The starting design was a 91-residue minibinder modelled against a bacterial HigA2-like helix-turn-helix domain-containing protein.

Target sequence: MTTQFDSVWDALEDDPVKQENMKLRSQLMIEINAKLDQCGEKQADIAERLQTTQPRVSALRKGKINDFRLDMLIDFAIRLGLSVTIDVAA

Starting binder: QRRFRRYKYIADPDGLRIYDADDLSRPLAVFSSSDFGGPDSAEEDAFLKDNLELAVRALKFVAERVSDPDLAAEFKIQANYAQDKLDRARQ

Backbone model:
């Protein structure tokens, strides 16, 4: 049997509201980590720039999405100089 | 500046195929059902929805082998999420 899906989140999460929330959080986390890879900063300097702790930076780099709510990820992105915009379609 | 990339995932008895949603003419990645260590190809469809243990294994496997770094990063995030969900279910 062939199954098609637009995101692995659709298979991992039953709640469609949470599915969409996870998609947004994962995309922000990916962009944040890509920016950090570009900068090559030490963990301590990253923690200072993001106004967080080194253990929290480690969790971010490991992709531990359950440790980060959307508002925190938006704050991190902005502190790294990323432009964050939100489009809502009906 | 990069926007959201959109993917299409096709799971069947032969394996998992990953496409750019805007170009279904050829896959970005193809994984055989045997790559997940599963004995039955038909159960590949089920493990993504109904078997969290196999989903964790498959997500970790493909995360290490996909050439697109953004896709690899997302699979790592999803593997961690699936692992956490599995750990909670066993408590």
């Amino acid at each position: 049997m062939t199954t098609q899906f637009d995101s692995v989140w659709d298979a991992l999460e039953d709640d469609p509201v949470k599915q969409e929330n996870m998609k947004l959080r994962s995309q922000l986390m990916i962009e944040i980590n890509a920016k950090l890879d570009q900068c090559g900063e030490k963990q301590a300097d990253i923690a200072e720039r993001l106004q967080t702790t080194q253990p929290r930076v480690s969790a971010l780099r490991k992709g531990k999405i359950n440790d980060f709510r959307l508002d925190m990820l938006i704050d991190f992105a902005i502190r790294l100089g990323l432009s964050v915009t939100i489009d809502v379609a009906a | 500046q990069r926007r959201f990339r959109r993917y299409k995932y096709i799971a069947d008895p032969d394996g998992l195929r990953i496409y750019d949603a805007d170009d279904l003419s050829r896959p970005l990645a193809v994984f055989s059902s045997s790559d997940f260590g599963g004995p039955d190809s038909a159960e590949e469809d089920a493990f993504l929805k109904d078997n969290l243990e196999l989903a964790v294994r498959a997500l970790k496997f493909v995360a290490e082998r996909v050439s697109d770094p953004d896709l690899a990063a997302e699979f790592k995030i999803q593997a961690n999420y699936a692992q956490d969900k599995l750990d909670r279910a066993r408590q």

The binder's first strand paired with the target's N-terminal strand, with backbone hydrogen bonds from Tyr9 to target Phe5 and from Ala11 to target Thr3. Its second helix laid Ile77, Gln78 and Tyr81 across a largely hydrophobic surface that included target Val8, Trp9, Leu12 and Ile65. All structures and outcomes described here came from computation, and none was checked in the laboratory. Each variant was built on, and compared with, the best design so far, called the incumbent.

## Ala11Leu

Binder Ala11, whose backbone bonded to target Thr3, became leucine. The variant came out far behind in the prediction and could not be placed reliably on the target. A bulkier side chain may have interfered with strand pairing.

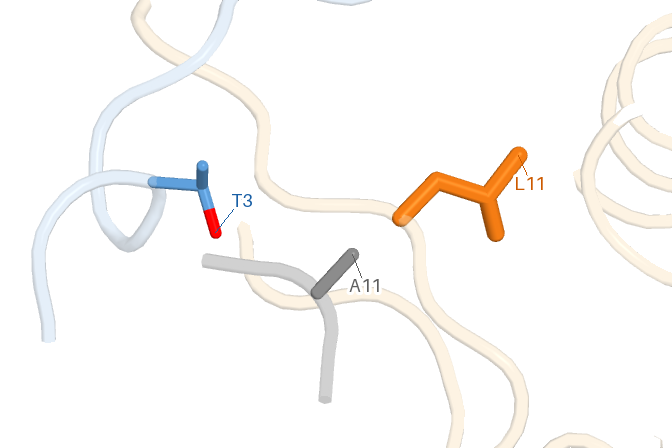
Ala11Leu near target Thr3, with the old side chain gray, the new one orange and target residues blue. Throughout, dashed lines are the polar contacts of just the one model drawn; the discussion ignores those that don't recur across predictions.

## Ala11His

Histidine replaced the same alanine opposite target Thr3. This substitution was predicted to be very harmful, and no dependable binding arrangement emerged. Histidine is more polar than leucine, so bulk seemed the likelier shared problem.

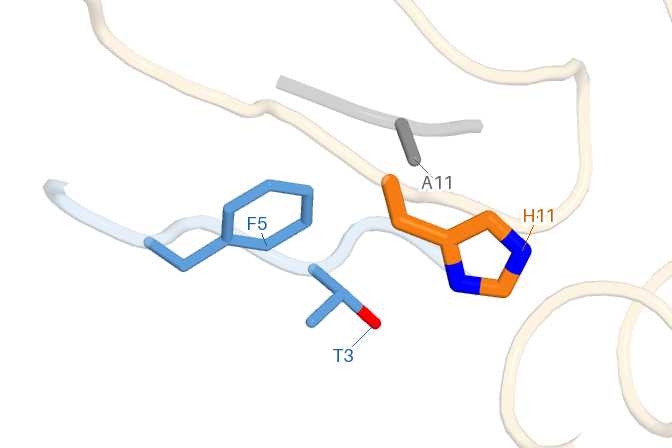
Ala11His laid onto the earlier design's pose, beside target Thr3 and Phe5.

## Lys8Thr and Gln78Met

Binder Lys8 formed a salt bridge with target Asp6, while Gln78 rested against target Val8, Trp9 and Leu12. Replacing both put the variant behind in the prediction. Met78 kept the same neighbours, whereas Thr8 touched target Gln4 instead of Asp6. The lost charge pairing could have contributed, though neither substitution was isolated.

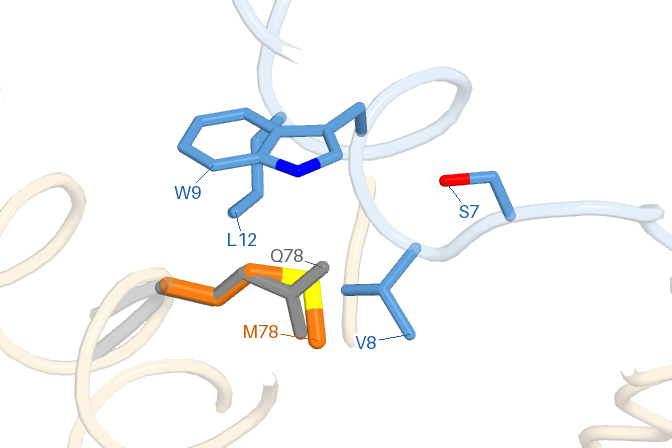
Gln78Met with target Ser7, Val8, Trp9 and Leu12.

## Lys8Leu and Asp84Ser

This variant changed binder Lys8, the partner of target Asp6, and Asp84, which only grazed target Asn66. It fell far behind in the prediction, with no trustworthy placement from which to read contacts. Leucine cannot form a salt bridge, which may have been part of the cost.

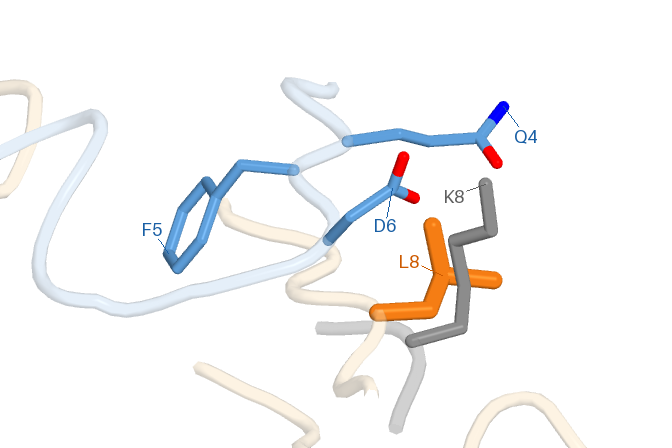
Lys8Leu superimposed on the earlier design's pose, with target Gln4, Phe5 and Asp6.

## Phe75Ala and Gln78Asn

Binder Phe75 and Gln78 both contacted target Val8, and Gln78 also reached target Trp9 and Leu12. Shortening them together was predicted to be very harmful, and the binding mode became uncertain. Removing an aromatic ring may have weakened the packing, and asparagine is also a poor helix former.

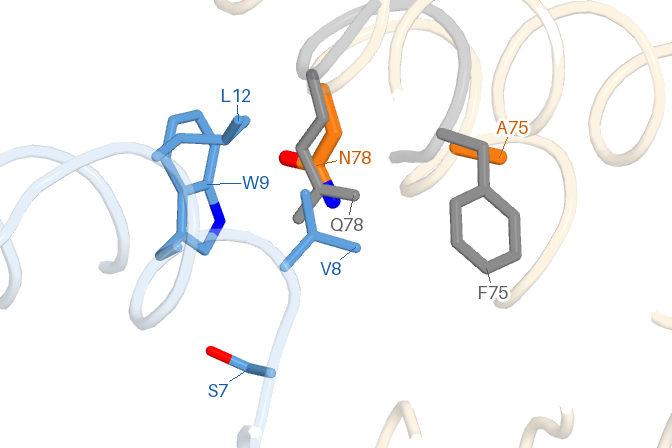
Gln78Asn and Phe75Ala near target Ser7, Val8, Trp9 and Leu12.

## Asp12Ser and Gln78Ile

Binder Asp12 lay against target Thr2, and Gln78 against target Val8, Trp9 and Leu12. The prediction placed this variant far behind. Ser12 had no stable partner, Ile78 missed target Leu12, and the salt bridge to target Asp6 disappeared. A beta-branched residue in the helix might have shifted the fit, although the serine could share the blame.

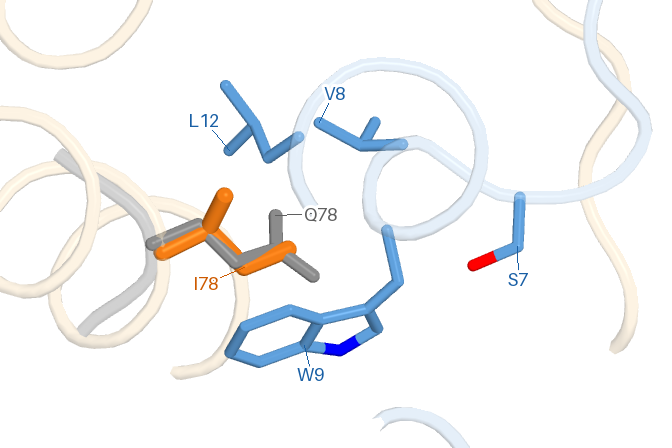
Gln78Ile beside target Ser7, Val8, Trp9 and Leu12.

## Leu48Val

Leu48, in a binder loop, leaned on target Phe5. Valine there was predicted to be harmful. It made no lasting target contact, while binder Phe47 picked up target Val8. The loop may have settled less favorably, but the contacts did not establish why.

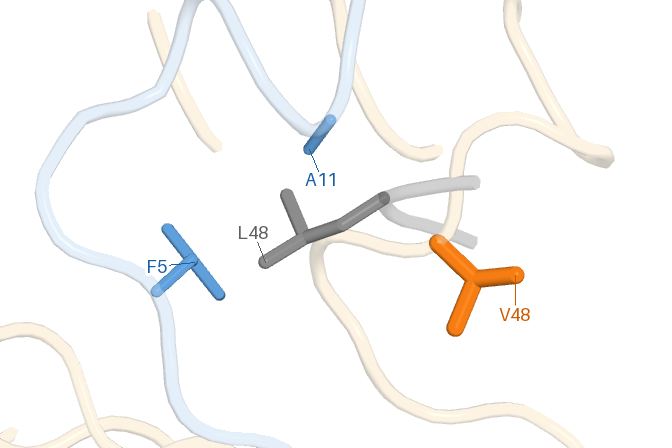
Leu48Val with target Phe5 and Ala11.

## Ala11Thr and Lys49Tyr

Binder Ala11 paired with target Thr3, and binder Lys49 touched the target's own Ala11. The variant came out behind in the prediction. Both new residues preserved those interactions, but binder Leu59 lost target Leu12. Threonine's extra bulk on the strand was a possible cause, inseparable here from the tyrosine.

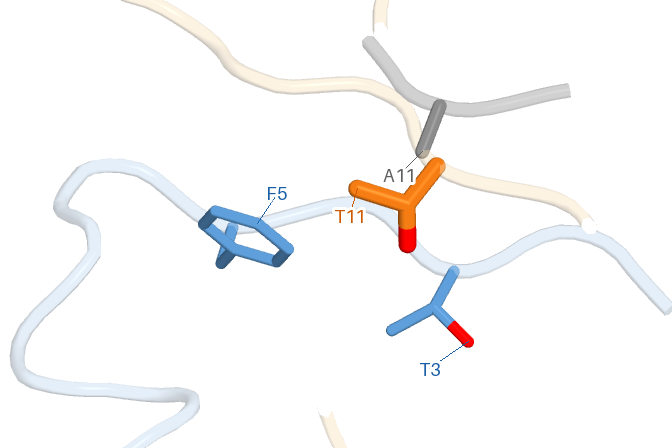
Ala11Thr alongside target Thr3 and Phe5.

## Leu48His and Gln78Ala

Binder Leu48 contacted target Phe5, and Gln78 covered target Val8, Trp9 and Leu12. This pair of substitutions came out ahead in the prediction, and both were carried forward in a new incumbent. His48 had no consistent target contact, and Ala78 retained target Val8 and Trp9. Elsewhere, binder Asp45 gained a hydrogen bond to target Thr3, Phe47 met target Ala11, and Glu74 replaced Leu59 against target Val8. A small, helix-favoring alanine plausibly let the helix seat better, though histidine may also have contributed.

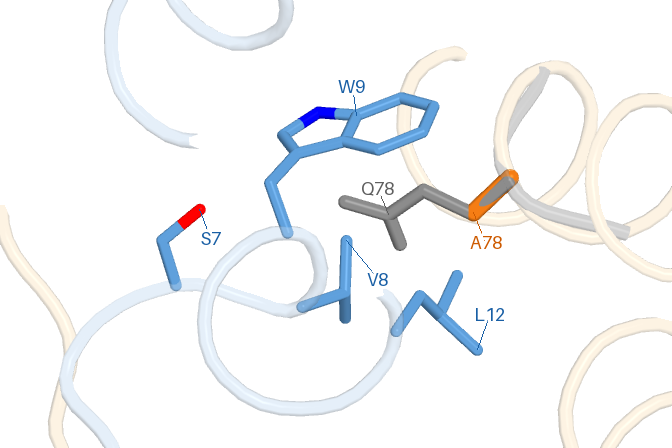
Gln78Ala facing target Ser7, Val8, Trp9 and Leu12.

## Arg2Lys and Ala78Leu

In the new incumbent, Arg2 made a salt bridge with target Glu31, and Ala78 sat on target Val8 and Trp9. The combined change was predicted to be very harmful. Lys2 kept the bridge and Leu78 added target Leu12, but binder Glu74 lost target Val8 and Trp9. With the charge preserved, crowding by leucine seemed the likelier explanation.

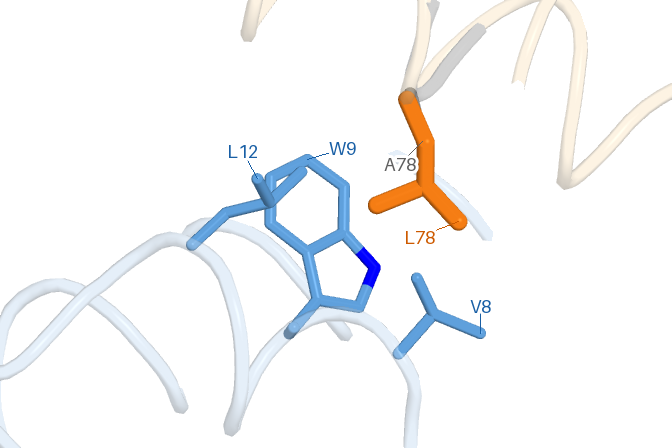
Ala78Leu with target Val8, Trp9 and Leu12.

## Lys8Val

Binder Lys8, bridged to target Asp6, was changed on its own. Valine left the design behind the incumbent in the prediction. It rested against target Gln4 instead, suggesting that a strand-friendly hydrophobic residue could not make up for the missing charge pair.

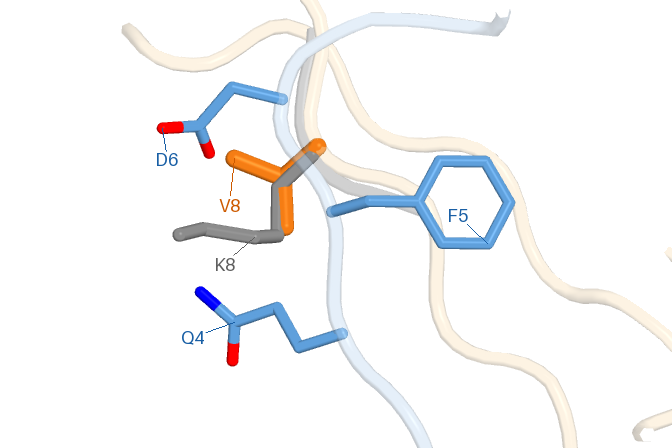
Lys8Val near target Gln4, Phe5 and Asp6.

## Asp45Tyr and Tyr81Val

Binder Asp45 hydrogen-bonded to target Thr3. Binder Tyr81 nestled among target Trp9, Leu12, Met22, Ile65 and Asn66 and bonded to target Glu13. Their replacement came out far behind in the prediction. Tyr45 only skimmed the target, and Val81 kept just target Trp9 and Met22. Valine lacks tyrosine's reach and hydroxyl, a likely cost, although the loop's hydrogen bond was lost at the same time.

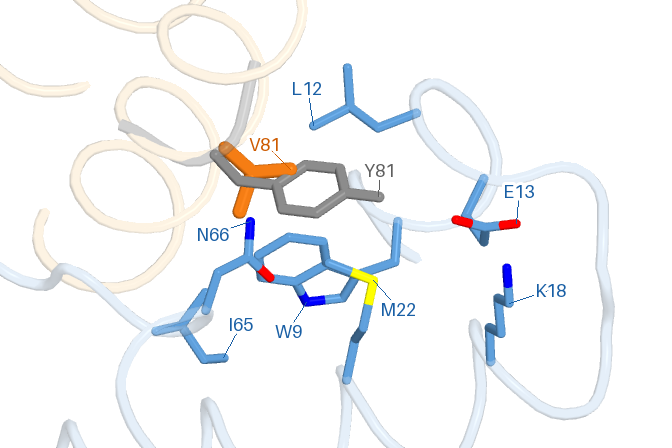
Tyr81Val among target Trp9, Leu12, Glu13, Lys18, Met22, Ile65 and Asn66.

## Phe4Met

Phe4, in the binder's N-terminal loop, lay against target Gln27 and Ile30. Methionine was predicted to be helpful and became part of the incumbent. Met4 merely brushed target Gln27 and Glu31, and binder Glu74 lost its hydrogen bond to target Trp9. These contacts did not explain the gain.

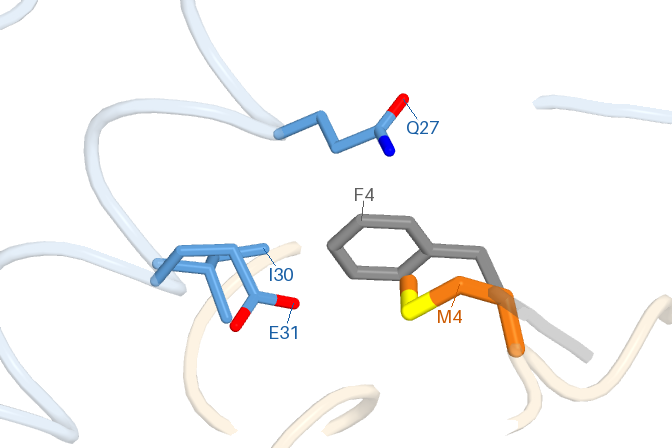
Phe4Met beside target Gln27, Ile30 and Glu31.

## Ala78Met

Methionine replaced binder Ala78, which contacted target Val8 and Trp9. In the prediction, this single substitution fell far behind. Met78 reached target Leu12 as well, but binder Glu74 lost target Val8, and Tyr81 no longer packed against target Glu13. The longer side chain probably disturbed the seating of the surrounding helix, outweighing its added contact.

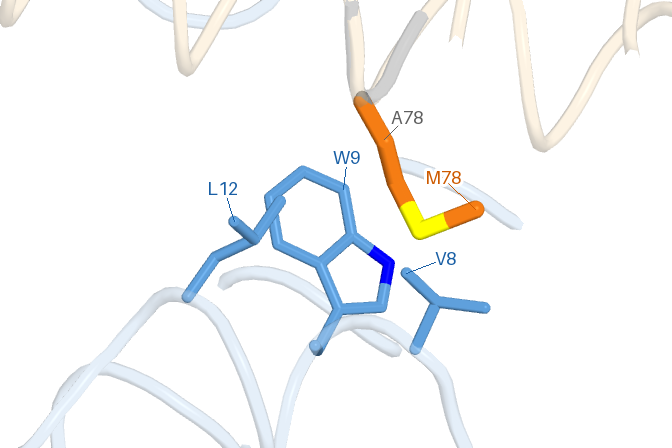
Ala78Met facing target Val8, Trp9 and Leu12.

## Ala11Ile and Asp12Glu

These neighbours on the binder's strand met target Thr3 and Thr2, respectively. Enlarging both was predicted to be very harmful. Ile11 kept the backbone bond and touched target Phe5, while Glu12 made only glancing contact. Binder Phe47 lost target Phe5 and Asp45 lost target Thr3, so isoleucine may have displaced that loop.

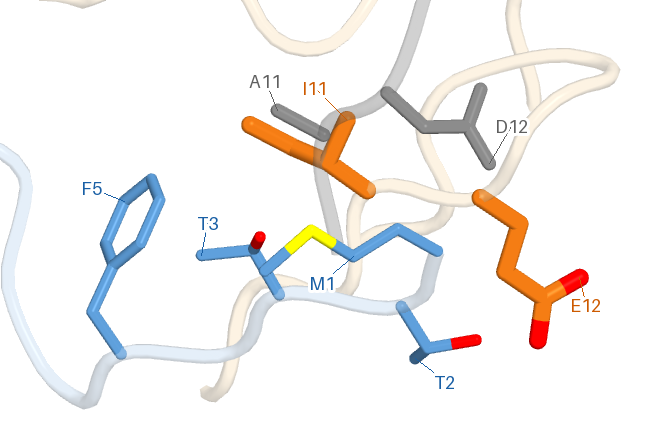
Ala11Ile and Asp12Glu with target Met1, Thr2, Thr3 and Phe5.

## Asp40Asn and Ala46Ser

Neither of these binder loop residues had a persistent target contact. The variant came out behind in the prediction. The replacements also stayed clear of the target, yet binder Asp45 and Phe47 released target Thr3 and Phe5, respectively. This suggested an indirect effect on loop shape.

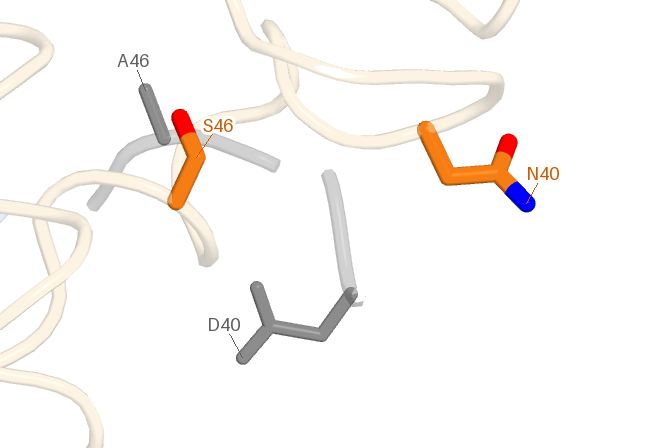
Asp40Asn and Ala46Ser, with the old binder laid onto the new pose and no target residue close enough to draw.

## Asp12Thr and Ser41Ile

Binder Asp12 touched target Thr2, while Ser41 in the loop had no regular target partner. Together the substitutions were predicted to be harmful. Thr12 kept its neighbour and Ile41 found none. Hydrogen bonds from binder Asp45 to target Thr3 and from Lys85 to the target Leu12 backbone disappeared, perhaps outweighing those that binder Glu74 gained.

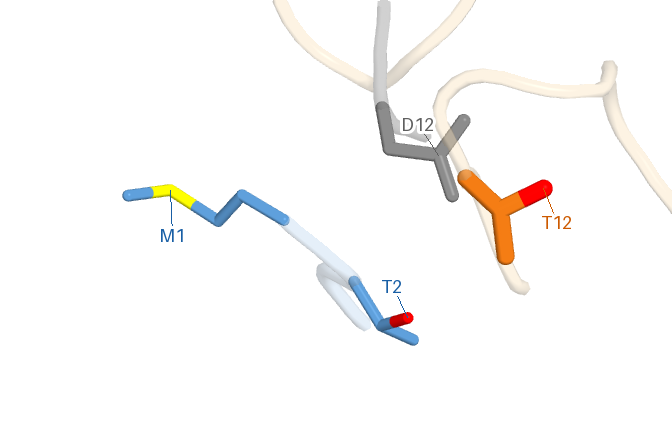
Asp12Thr near target Met1 and Thr2.

## Asp12Ser and Phe47Tyr

Binder Asp12 adjoined target Thr2, and Phe47 rested on target Phe5 and Ala11. The prediction put this variant behind. Ser12 held its contact, but Tyr47 no longer engaged the target steadily, and binder Asp45 lost its bond to target Thr3. The added hydroxyl may have suited this nonpolar patch poorly, though its effect was not isolated.

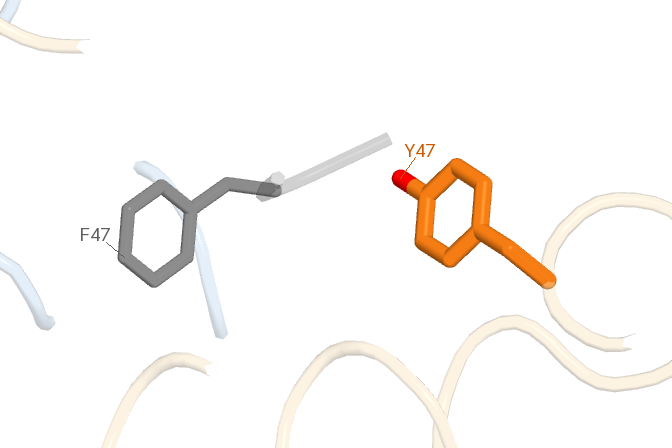
Phe47Tyr, with the old binder superimposed on the new pose and no target residue near enough to show.

## Asp12His and Lys85Glu

Binder Asp12 contacted target Thr2, and Lys85 donated a hydrogen bond to the backbone of target Leu12. The pair of substitutions was predicted to be harmful. His12 stayed against target Thr2, whereas Glu85 only grazed target Asn66. A carboxylate cannot donate lysine's hydrogen bond, which may account for part of the loss.

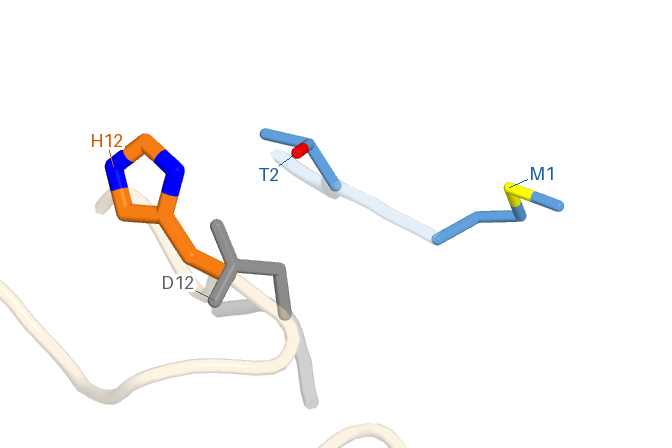
Asp12His beside target Met1 and Thr2.

## The final design and what the target favored

The best design overall was the Phe4Met variant, which also carried Leu48His and Gln78Ala. It came out far ahead of the starting design in the prediction, and its interface was modelled with confidence.

Final binder: QRRMRRYKYIADPDGLRIYDADDLSRPLAVFSSSDFGGPDSAEEDAFHKDNLELAVRALKFVAERVSDPDLAAEFKIAANYAQDKLDRARQ

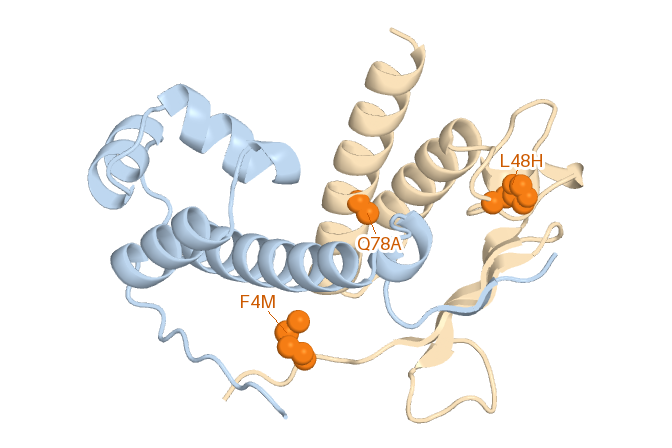
The final complex, with the target pale blue, the binder pale orange and side chains that differ from the start as orange spheres.

Along the target's N-terminal strand, the predictions favored backbone pairing through binder Tyr9 and Ala11, with a positive Lys8 opposite target Asp6. Every variant with a larger residue at binder position 11 fell behind. So did those replacing Asp12, although it was never changed alone. In the adjacent binder loop, the preferred arrangement had Asp45 bonded to target Thr3 and a nonpolar Phe47 against target Phe5 and Ala11.

On the surface around target Trp9, the predictions favored a small alanine at binder position 78, surrounded by hydrophobic Phe75 and Ile77 and by Tyr81, which supplied both a broad ring and a hydrogen-bonding hydroxyl. Binder Asn80 and Lys85 bonded to the target backbone at the rim, and Arg2 paired with target Glu31. Methionine was preferred to phenylalanine at binder position 4 for no evident reason. The predictions argued most clearly against adding bulk at binder positions 11 and 78, even where it made new contacts, and against removing the charge at position 8. Paired substitutions also cautioned against shrinking the helix's aromatic residues.